# A nanobody against a DUF2158 domain, one step at a time

The target, a DUF2158 domain-containing protein: MSDPKLLDSKNQVVALGDIVRVVTLSKKFIKSFPEEERILIESMIGNFFKVMAIDEEGQPCVMREWHDEHGLLQTHVIALDPEEMEKI

The starting binder, a nanobody: QVQLQESGGGLVQPGGSLRLSCAASGSTISGYVVGWYRQAPGKQREPVAISYTDGSTNYAEPVKGRFTISRDNAQNKVYLQMNSLKPEDTAVYYCWLLDKPERTGSWGQGTQVTVSS

Computed backbone of the complex, before any changes:
Amino acid sequence: MSDPKLLDSKNQVVALGDIVRVVTLSKKFIKSFPEEERILIESMIGNFFKVMAIDEEGQPCVMREWHDEHGLLQTHVIALDPEEMEKI
Amino acid sequence: QVQLQESGGGLVQPGGSLRLSCAASGSTISGYVVGWYRQAPGKQREPVAISYTDGSTNYAEPVKGRFTISRDNAQNKVYLQMNSLKPEDTAVYYCWLLDKPERTGSWGQGTQVTVSS
């Protein structure tokens, strides 16, 4: 049996490099980020992201990139549960 | 904190091979998921290969069977062996380290690979 965390909300297999739409993120998860970053995390909902990694728990991960106050590229790495994504 | 430096890129003919190396400093790689990524001109950065702490690997479909990621925890290095290179493999290649507790990752500076006759 394949790892359930490698499936999307429609039971499609999700692999490295696939494009997924972020369908939902819980309010608890969003609040776990520093307050100034929450708008960036919320903005992911409804948008398309490439699966940039699979973590050691088998979760597909997407990245939200932004530039900090020093102009340096920063990333949020977000591991997605099956119900949170839909493969395109 | 963690600094990653890639090397081994260059110009190679289609069908050729290259071996990329990534040296890490500031932290060991032994406890982290590490990977190789690439970005062609005008395109978004994309994953190529990932190495896990248990020795398992994951590859993007376009490179399966042609590329091999490996790590040397003792020397704190990650490698990408690229065989049967194609023009579409032309890109800047980056190594990357996932810091899952901090929900962030660290990128190297990149090394150019050009596959052209």

The site centres on the target's strands, where Met52, Ala53, Ile54, Met63 and Val77 offer nonpolar surface. An acidic stretch, Asp55 to Glu57, lies at one edge, and a helix carrying Ser32 lies at another, next to Phe33. The nanobody meets this surface with its three CDR loops and part of its framework. Numbering runs sequentially along each chain and follows no antibody scheme.

All structures here, and all verdicts on whether binding rises, falls or holds, come from computation rather than measurement. Each step alters the template, meaning the best design so far.

## CDR2, CDR1 and the acidic edge

What happens with Tyr52→Trp in the binder's CDR2?

Prediction: The variant ranks worse. Tyr52 hydrogen-bonds to the backbone of target Ile54 and lies against target residues 54 to 56. With tryptophan, no reliable pose emerges, perhaps because the larger ring fits this edge poorly.

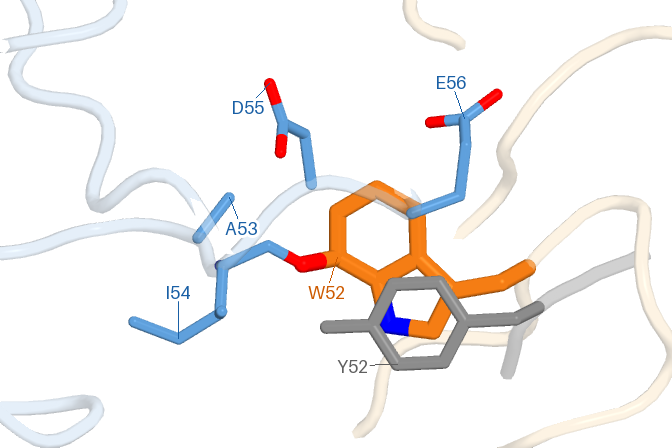
Tyr52→Trp beside target Ile54, Asp55 and Glu56, with the old side chain gray, the new one orange and the target blue. Here and below, any dashes link polar atoms that lie close in one sampled model; the text counts only contacts that most of the models share.

What about Ile50→Met, also in CDR2?

Prediction: This substitution is predicted to strengthen binding greatly, and the variant becomes the template. Both side chains rest on target Leu16 and Ala53, so the contacts alone don't explain the gain. Unbranched, flexible methionine may settle more comfortably on that nonpolar patch.

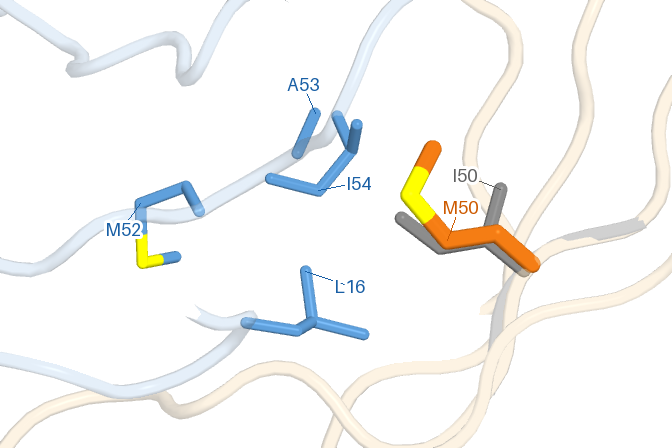
Ile50→Met with target Leu16, Met52, Ala53 and Ile54.

How does Val33→His in CDR1 fare alongside Asn58→Val in CDR2?

Prediction: The pair ranks far worse. His33 adds a hydrogen bond to target Glu56, and Val58 leans on target Leu16, which Asn58 only grazed. However, binder Thr53 loses both its hydrogen bonds to Glu56, and binder Tyr52 stops packing against it. The new contacts apparently cost more than they bring.

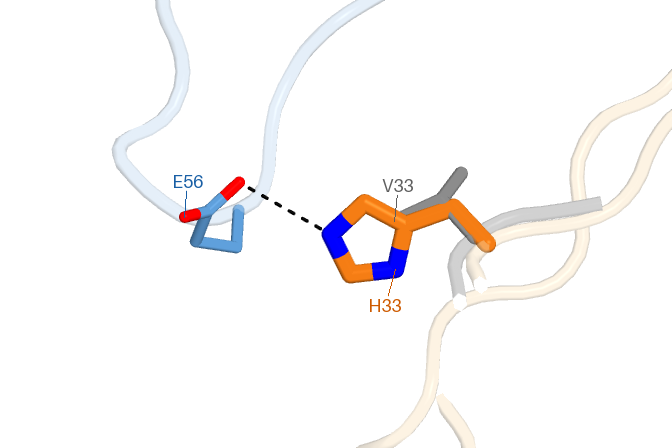
Val33→His next to target Glu56.

What does Tyr52→Arg do in CDR2?

Prediction: It is predicted to diminish binding sharply. Arginine seems a natural partner for an acidic edge, yet here it only packs against target Glu56, and the backbone bond to target Ile54 disappears. The pose shifts, giving CDR3 extra contacts but pulling binder Pro47 off target Gly17 and Met52, and binder Met50 off target Leu16.

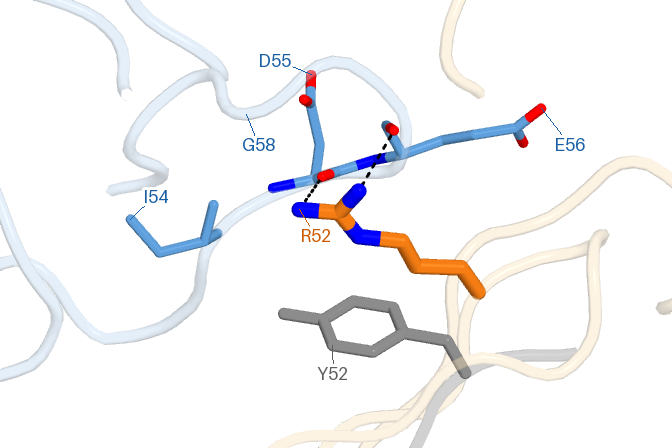
Tyr52→Arg with target Ile54, Asp55 and Glu56.

And Tyr52→Asp with its neighbour Thr53→Ser?

Prediction: Together they rank worse. Asp52 hardly reaches target Glu56, and Ser53 keeps no stable contact where threonine made two hydrogen bonds. Binder Arg103 also loses its bond to the backbone of target Ser32. Charge repulsion and shorter side chains could both contribute.

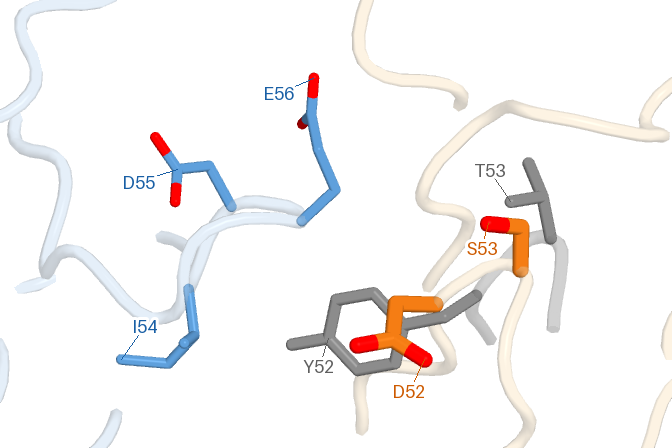
Tyr52→Asp and Thr53→Ser facing target Ile54, Asp55 and Glu56.

## CDR2 and CDR3 across the strands

What comes of combining Tyr52→Phe and Asn58→His in CDR2 with Leu98→Gln in CDR3?

Prediction: The trio ranks far worse, and the binder has no dependable placement. Phenylalanine lacks tyrosine's hydrogen-bonding hydroxyl, while glutamine puts a polar group where leucine touched target Val77. Either could hurt, but neither can be separated from the change at 58.

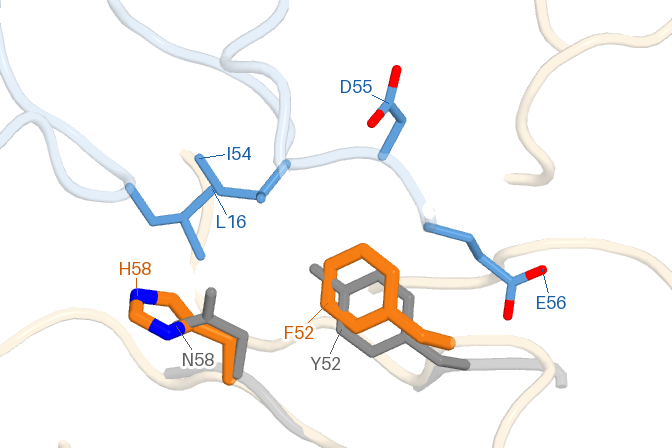
Tyr52→Phe and Asn58→His, laid onto the template's pose, near target Leu16, Ile54 and Glu56.

How about Tyr52→Leu and Asn58→Asp, with Arg103→Tyr in CDR3?

Prediction: A large weakening of binding is predicted, with no trustworthy pose. In the template, Arg103 hydrogen-bonds to the side chain and backbone of target Ser32, lies on target Phe33 and pairs backbone to backbone with target Val77. Replacing it along with Tyr52 may disturb both ends of the interface.

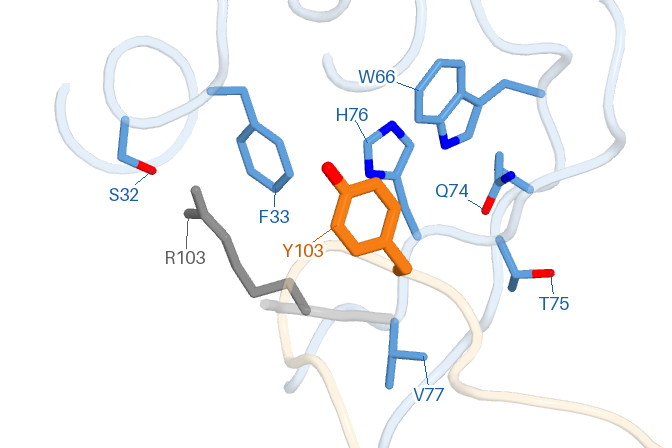
Arg103→Tyr, laid onto the template's pose, among target Ser32, Phe33 and Val77.

What follows from Asp54→Asn in CDR2 plus Thr104→Phe in CDR3?

Prediction: The variant ranks about level, so the template stays. Asn54 removes a negative charge near target Glu56. Phe104 merely brushes target Gln74 and Thr75, giving up threonine's bond to the Thr75 backbone. Binder Arg103 loses its bonds to target Ser32, while binder Leu98 gains contact with target Asp55. Gains and losses may cancel.

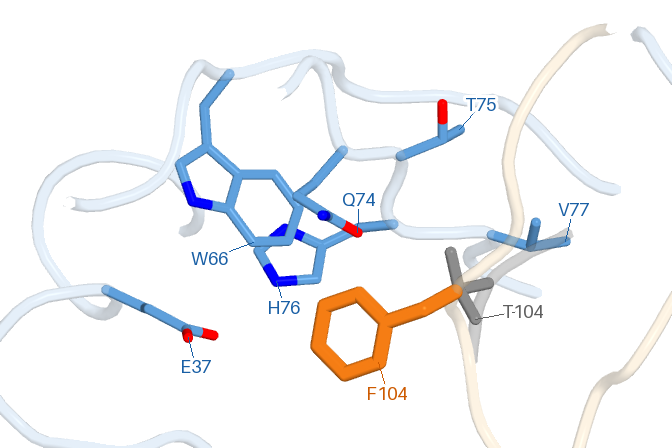
Thr104→Phe near target Gln74, Thr75 and His76.

Where does Tyr52→Lys leave the design?

Prediction: It ranks worse. Lysine packs against target Glu56 without forming a salt bridge, and tyrosine's bond to target Ile54 is gone. The binder shifts, its framework Tyr37 moving from target Met52 to Leu16, Ala53 and Ile54. Positive charge alone seems insufficient at position 52.

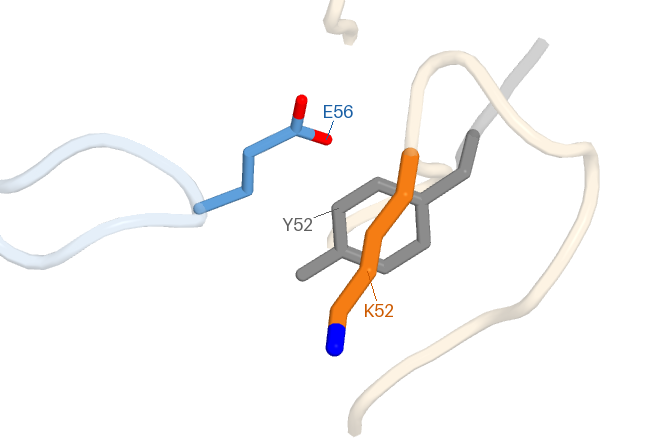
Tyr52→Lys beside target Glu56, with the old binder laid onto the new pose.

## From the acidic edge to the helix

What is the effect of Val33→Thr in CDR1 with Leu98→Phe in CDR3?

Prediction: The pair is predicted to boost binding, and both substitutions enter the template. Threonine keeps valine's shape but trades packing on target Glu56 for a hydrogen bond, without costing binder Thr53 its own. Phe98 retains leucine's contact with target Val77 and also reaches target Asp55 and Cys61. Binder Met50 now touches target Ile54 too. Either substitution, or both, could be responsible.

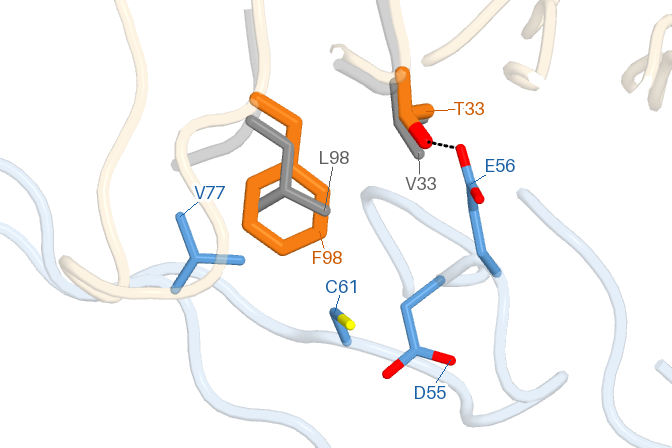
Leu98→Phe and Val33→Thr with target Asp55, Glu56, Cys61 and Val77.

How do Phe98→Asp and Arg103→Gly play out in CDR3?

Prediction: They rank far worse, leaving the pose uncertain. Aspartate swaps a ring that covered target Cys61 and Val77 for a negative charge near target Asp55. Glycine has no side chain to offer target Ser32 or Phe33. Both are plausible liabilities.

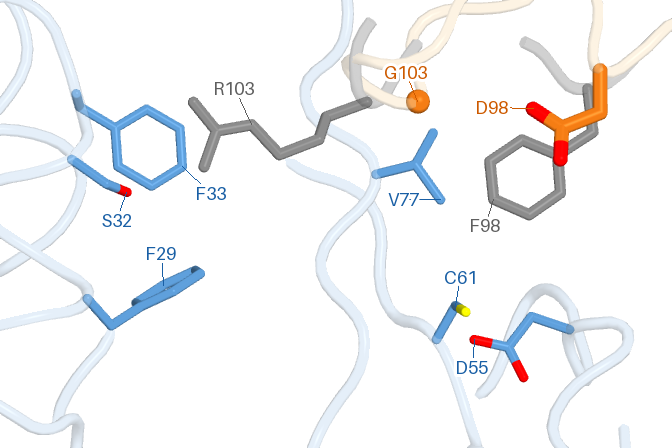
Arg103→Gly and Phe98→Asp, laid onto the template's pose, with target Ser32, Phe33, Asp55 and Val77.

What does Arg103→His do by itself?

Prediction: It is predicted to weaken binding. Histidine preserves the packing on target Phe33 and the backbone pairing with target Val77, but both hydrogen bonds to target Ser32 vanish. The shorter side chain probably cannot reach them.

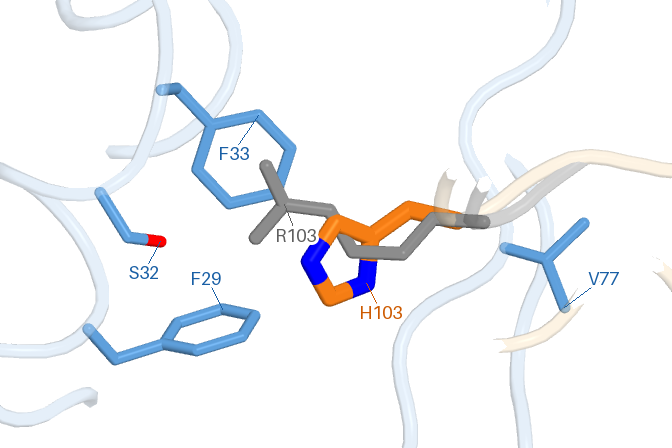
Arg103→His with target Phe29, Ser32, Phe33 and Val77.

What about Thr33→Gln in CDR1, joined by Tyr52→Arg and Tyr59→Lys in CDR2?

Prediction: This set ranks far worse and yields no convincing pose. Thr33 and Tyr52 hydrogen-bond to target Glu56 and Ile54 respectively, whereas Tyr59 only skims target Leu16. Long, flexible replacements may hold the edge less precisely, though the culprit is unclear.

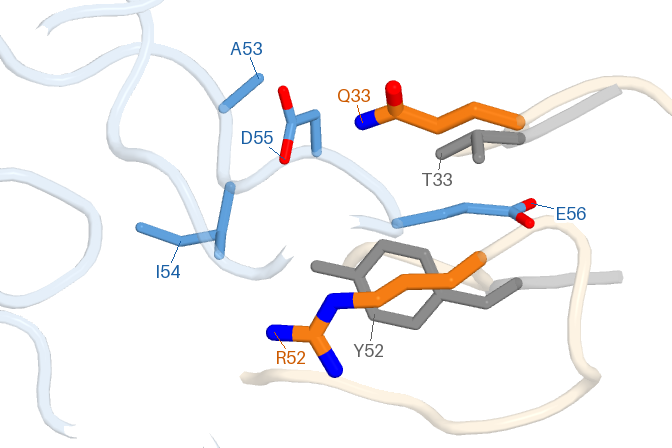
Tyr52→Arg and Thr33→Gln, laid onto the template's pose, near target Ile54, Asp55 and Glu56.

How does Thr104→Lys fare in CDR3?

Prediction: Binding is predicted to diminish. Lysine abandons threonine's bond to the backbone of target Thr75, instead bonding to target Ser32 and lying on target Phe33. The pose moves, and the framework loses its holds through Tyr37 on target Met52 and Arg45 on target Lys50. Reaching the helix seems to cost grip on the strands.

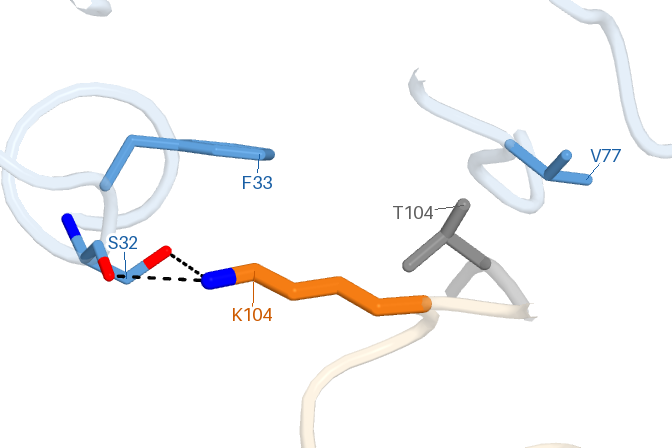
Thr104→Lys with target Ser32, Phe33 and Val77, the old binder laid onto the new pose.

## Binder positions 52 and 103

What results from Tyr52→Lys with Arg103→Asp?

Prediction: The variant ranks far worse, without a credible pose. Lysine alone already lost the bond to target Ile54, and short, negative aspartate looks ill suited to covering target Phe33 as arginine did.

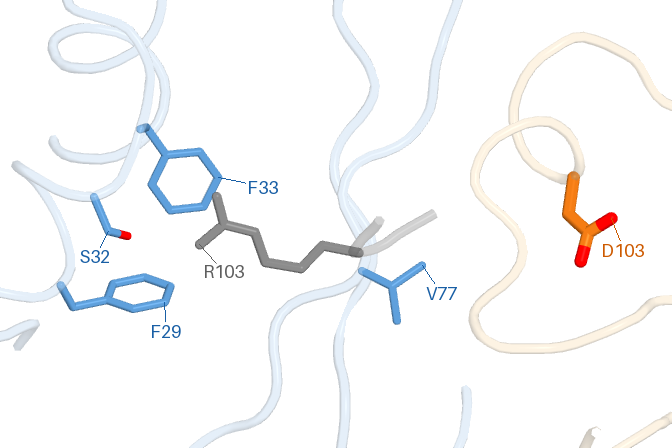
Arg103→Asp, laid onto the template's pose, near target Phe29, Ser32 and Phe33.

And Tyr52→Trp with Arg103→Trp?

Prediction: These are predicted to weaken binding severely, and no placement is reliable. Bulky rings replace the side chains that bonded to target Ile54 and Ser32. Trp52 alone also left the pose unresolved, so Trp103's share is unknown.

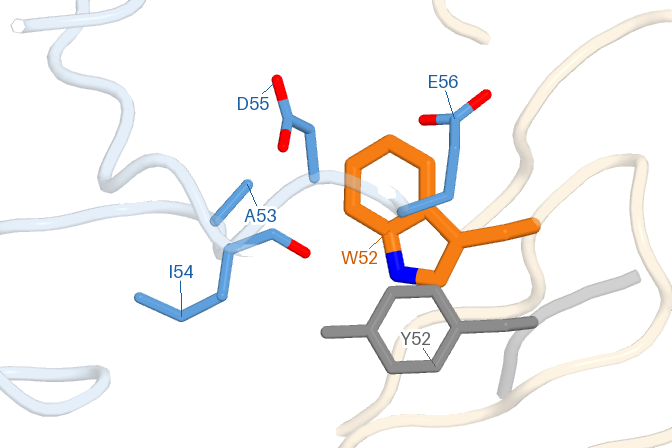
Tyr52→Trp beside target Ala53, Ile54, Asp55 and Glu56.

What happens when Tyr52→Arg and Arg103→His come with Gly105→Phe in CDR3?

Prediction: The combination ranks better, and all three are carried forward. Where glycine scarcely met target Val77, Phe105 covers target Met52, Met63 and Val77 and makes a backbone hydrogen bond to target Thr75. Arg52 this time keeps the bond to target Ile54, and His103 lies against target Phe29 and Phe33, though without arginine's bonds to Ser32. Binder Arg45 gains a salt bridge to target Glu65, while binder Trp96 loses contact with target Met63 and Val77.

Arg52 and His103 each ranked worse alone, so it is tempting to infer that filling the nonpolar patch compensates. Phe105 is never tested alone, however, and the gain belongs to the trio.

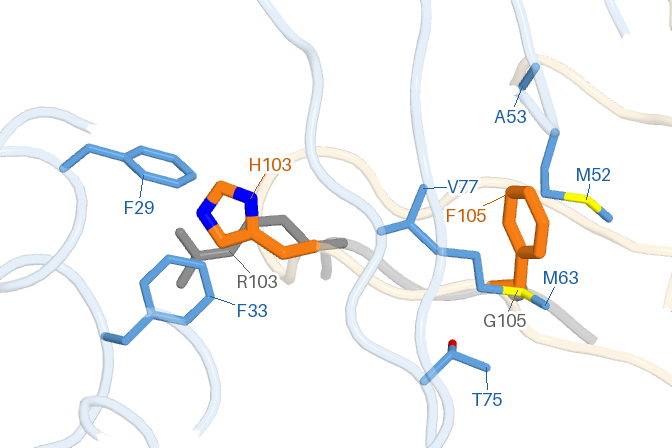
Arg103→His and Gly105→Phe with target Phe29, Phe33, Met52, Met63, Thr75 and Val77.

## The whole interface

That variant is the best overall: QVQLQESGGGLVQPGGSLRLSCAASGSTISGYTVGWYRQAPGKQREPVAMSRTDGSTNYAEPVKGRFTISRDNAQNKVYLQMNSLKPEDTAVYYCWLFDKPEHTFSWGQGTQVTVSS

It carries Val33→Thr, Ile50→Met, Tyr52→Arg, Leu98→Phe, Arg103→His and Gly105→Phe. It ranks far better than the start, and its interface is predicted with confidence.

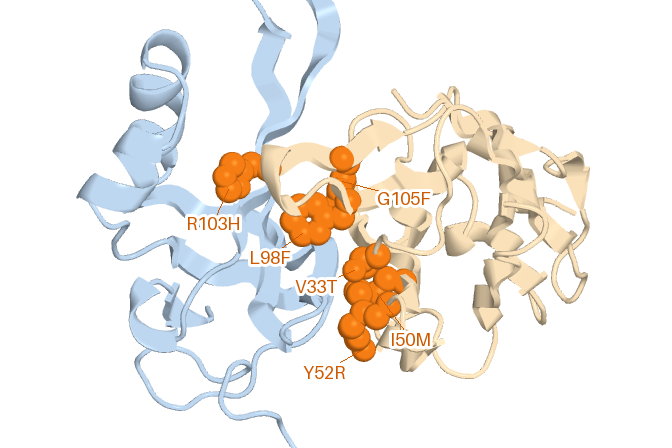
The final complex, with the target pale blue, the binder pale orange and side chains that differ from the start as orange spheres.

The predictions favor nonpolar coverage of the target's strands. Binder Met50, over target Leu16, Ala53 and Ile54, is the clearest single gain. Phenylalanines at binder 98 and 105 extend the coverage to target Cys61, Val77, Met52 and Met63, each as part of a combination. Binder Tyr37, Pro47, Trp96 and Trp107 complete that surface.

At the acidic edge, they favor well-placed hydrogen bonds: threonines at binder 33 and 53 for target Glu56, and a residue at 52 that bonds to the Ile54 backbone, either tyrosine or, in the final combination, arginine. Binder Lys100 supplies salt bridges to target Asp55 and Glu57. In CDR3, position 103 should cover target Phe33 and pair with the Val77 backbone, with Thr104 bonding to target Thr75.

They disfavor tryptophan at binder 52, positive charge there without the backbone bond, and lysine at 104. Combinations placing aspartate at 52, 98 or 103 also rank worse, and so can new contacts that come at the expense of the existing hold on the strands or on target Glu56.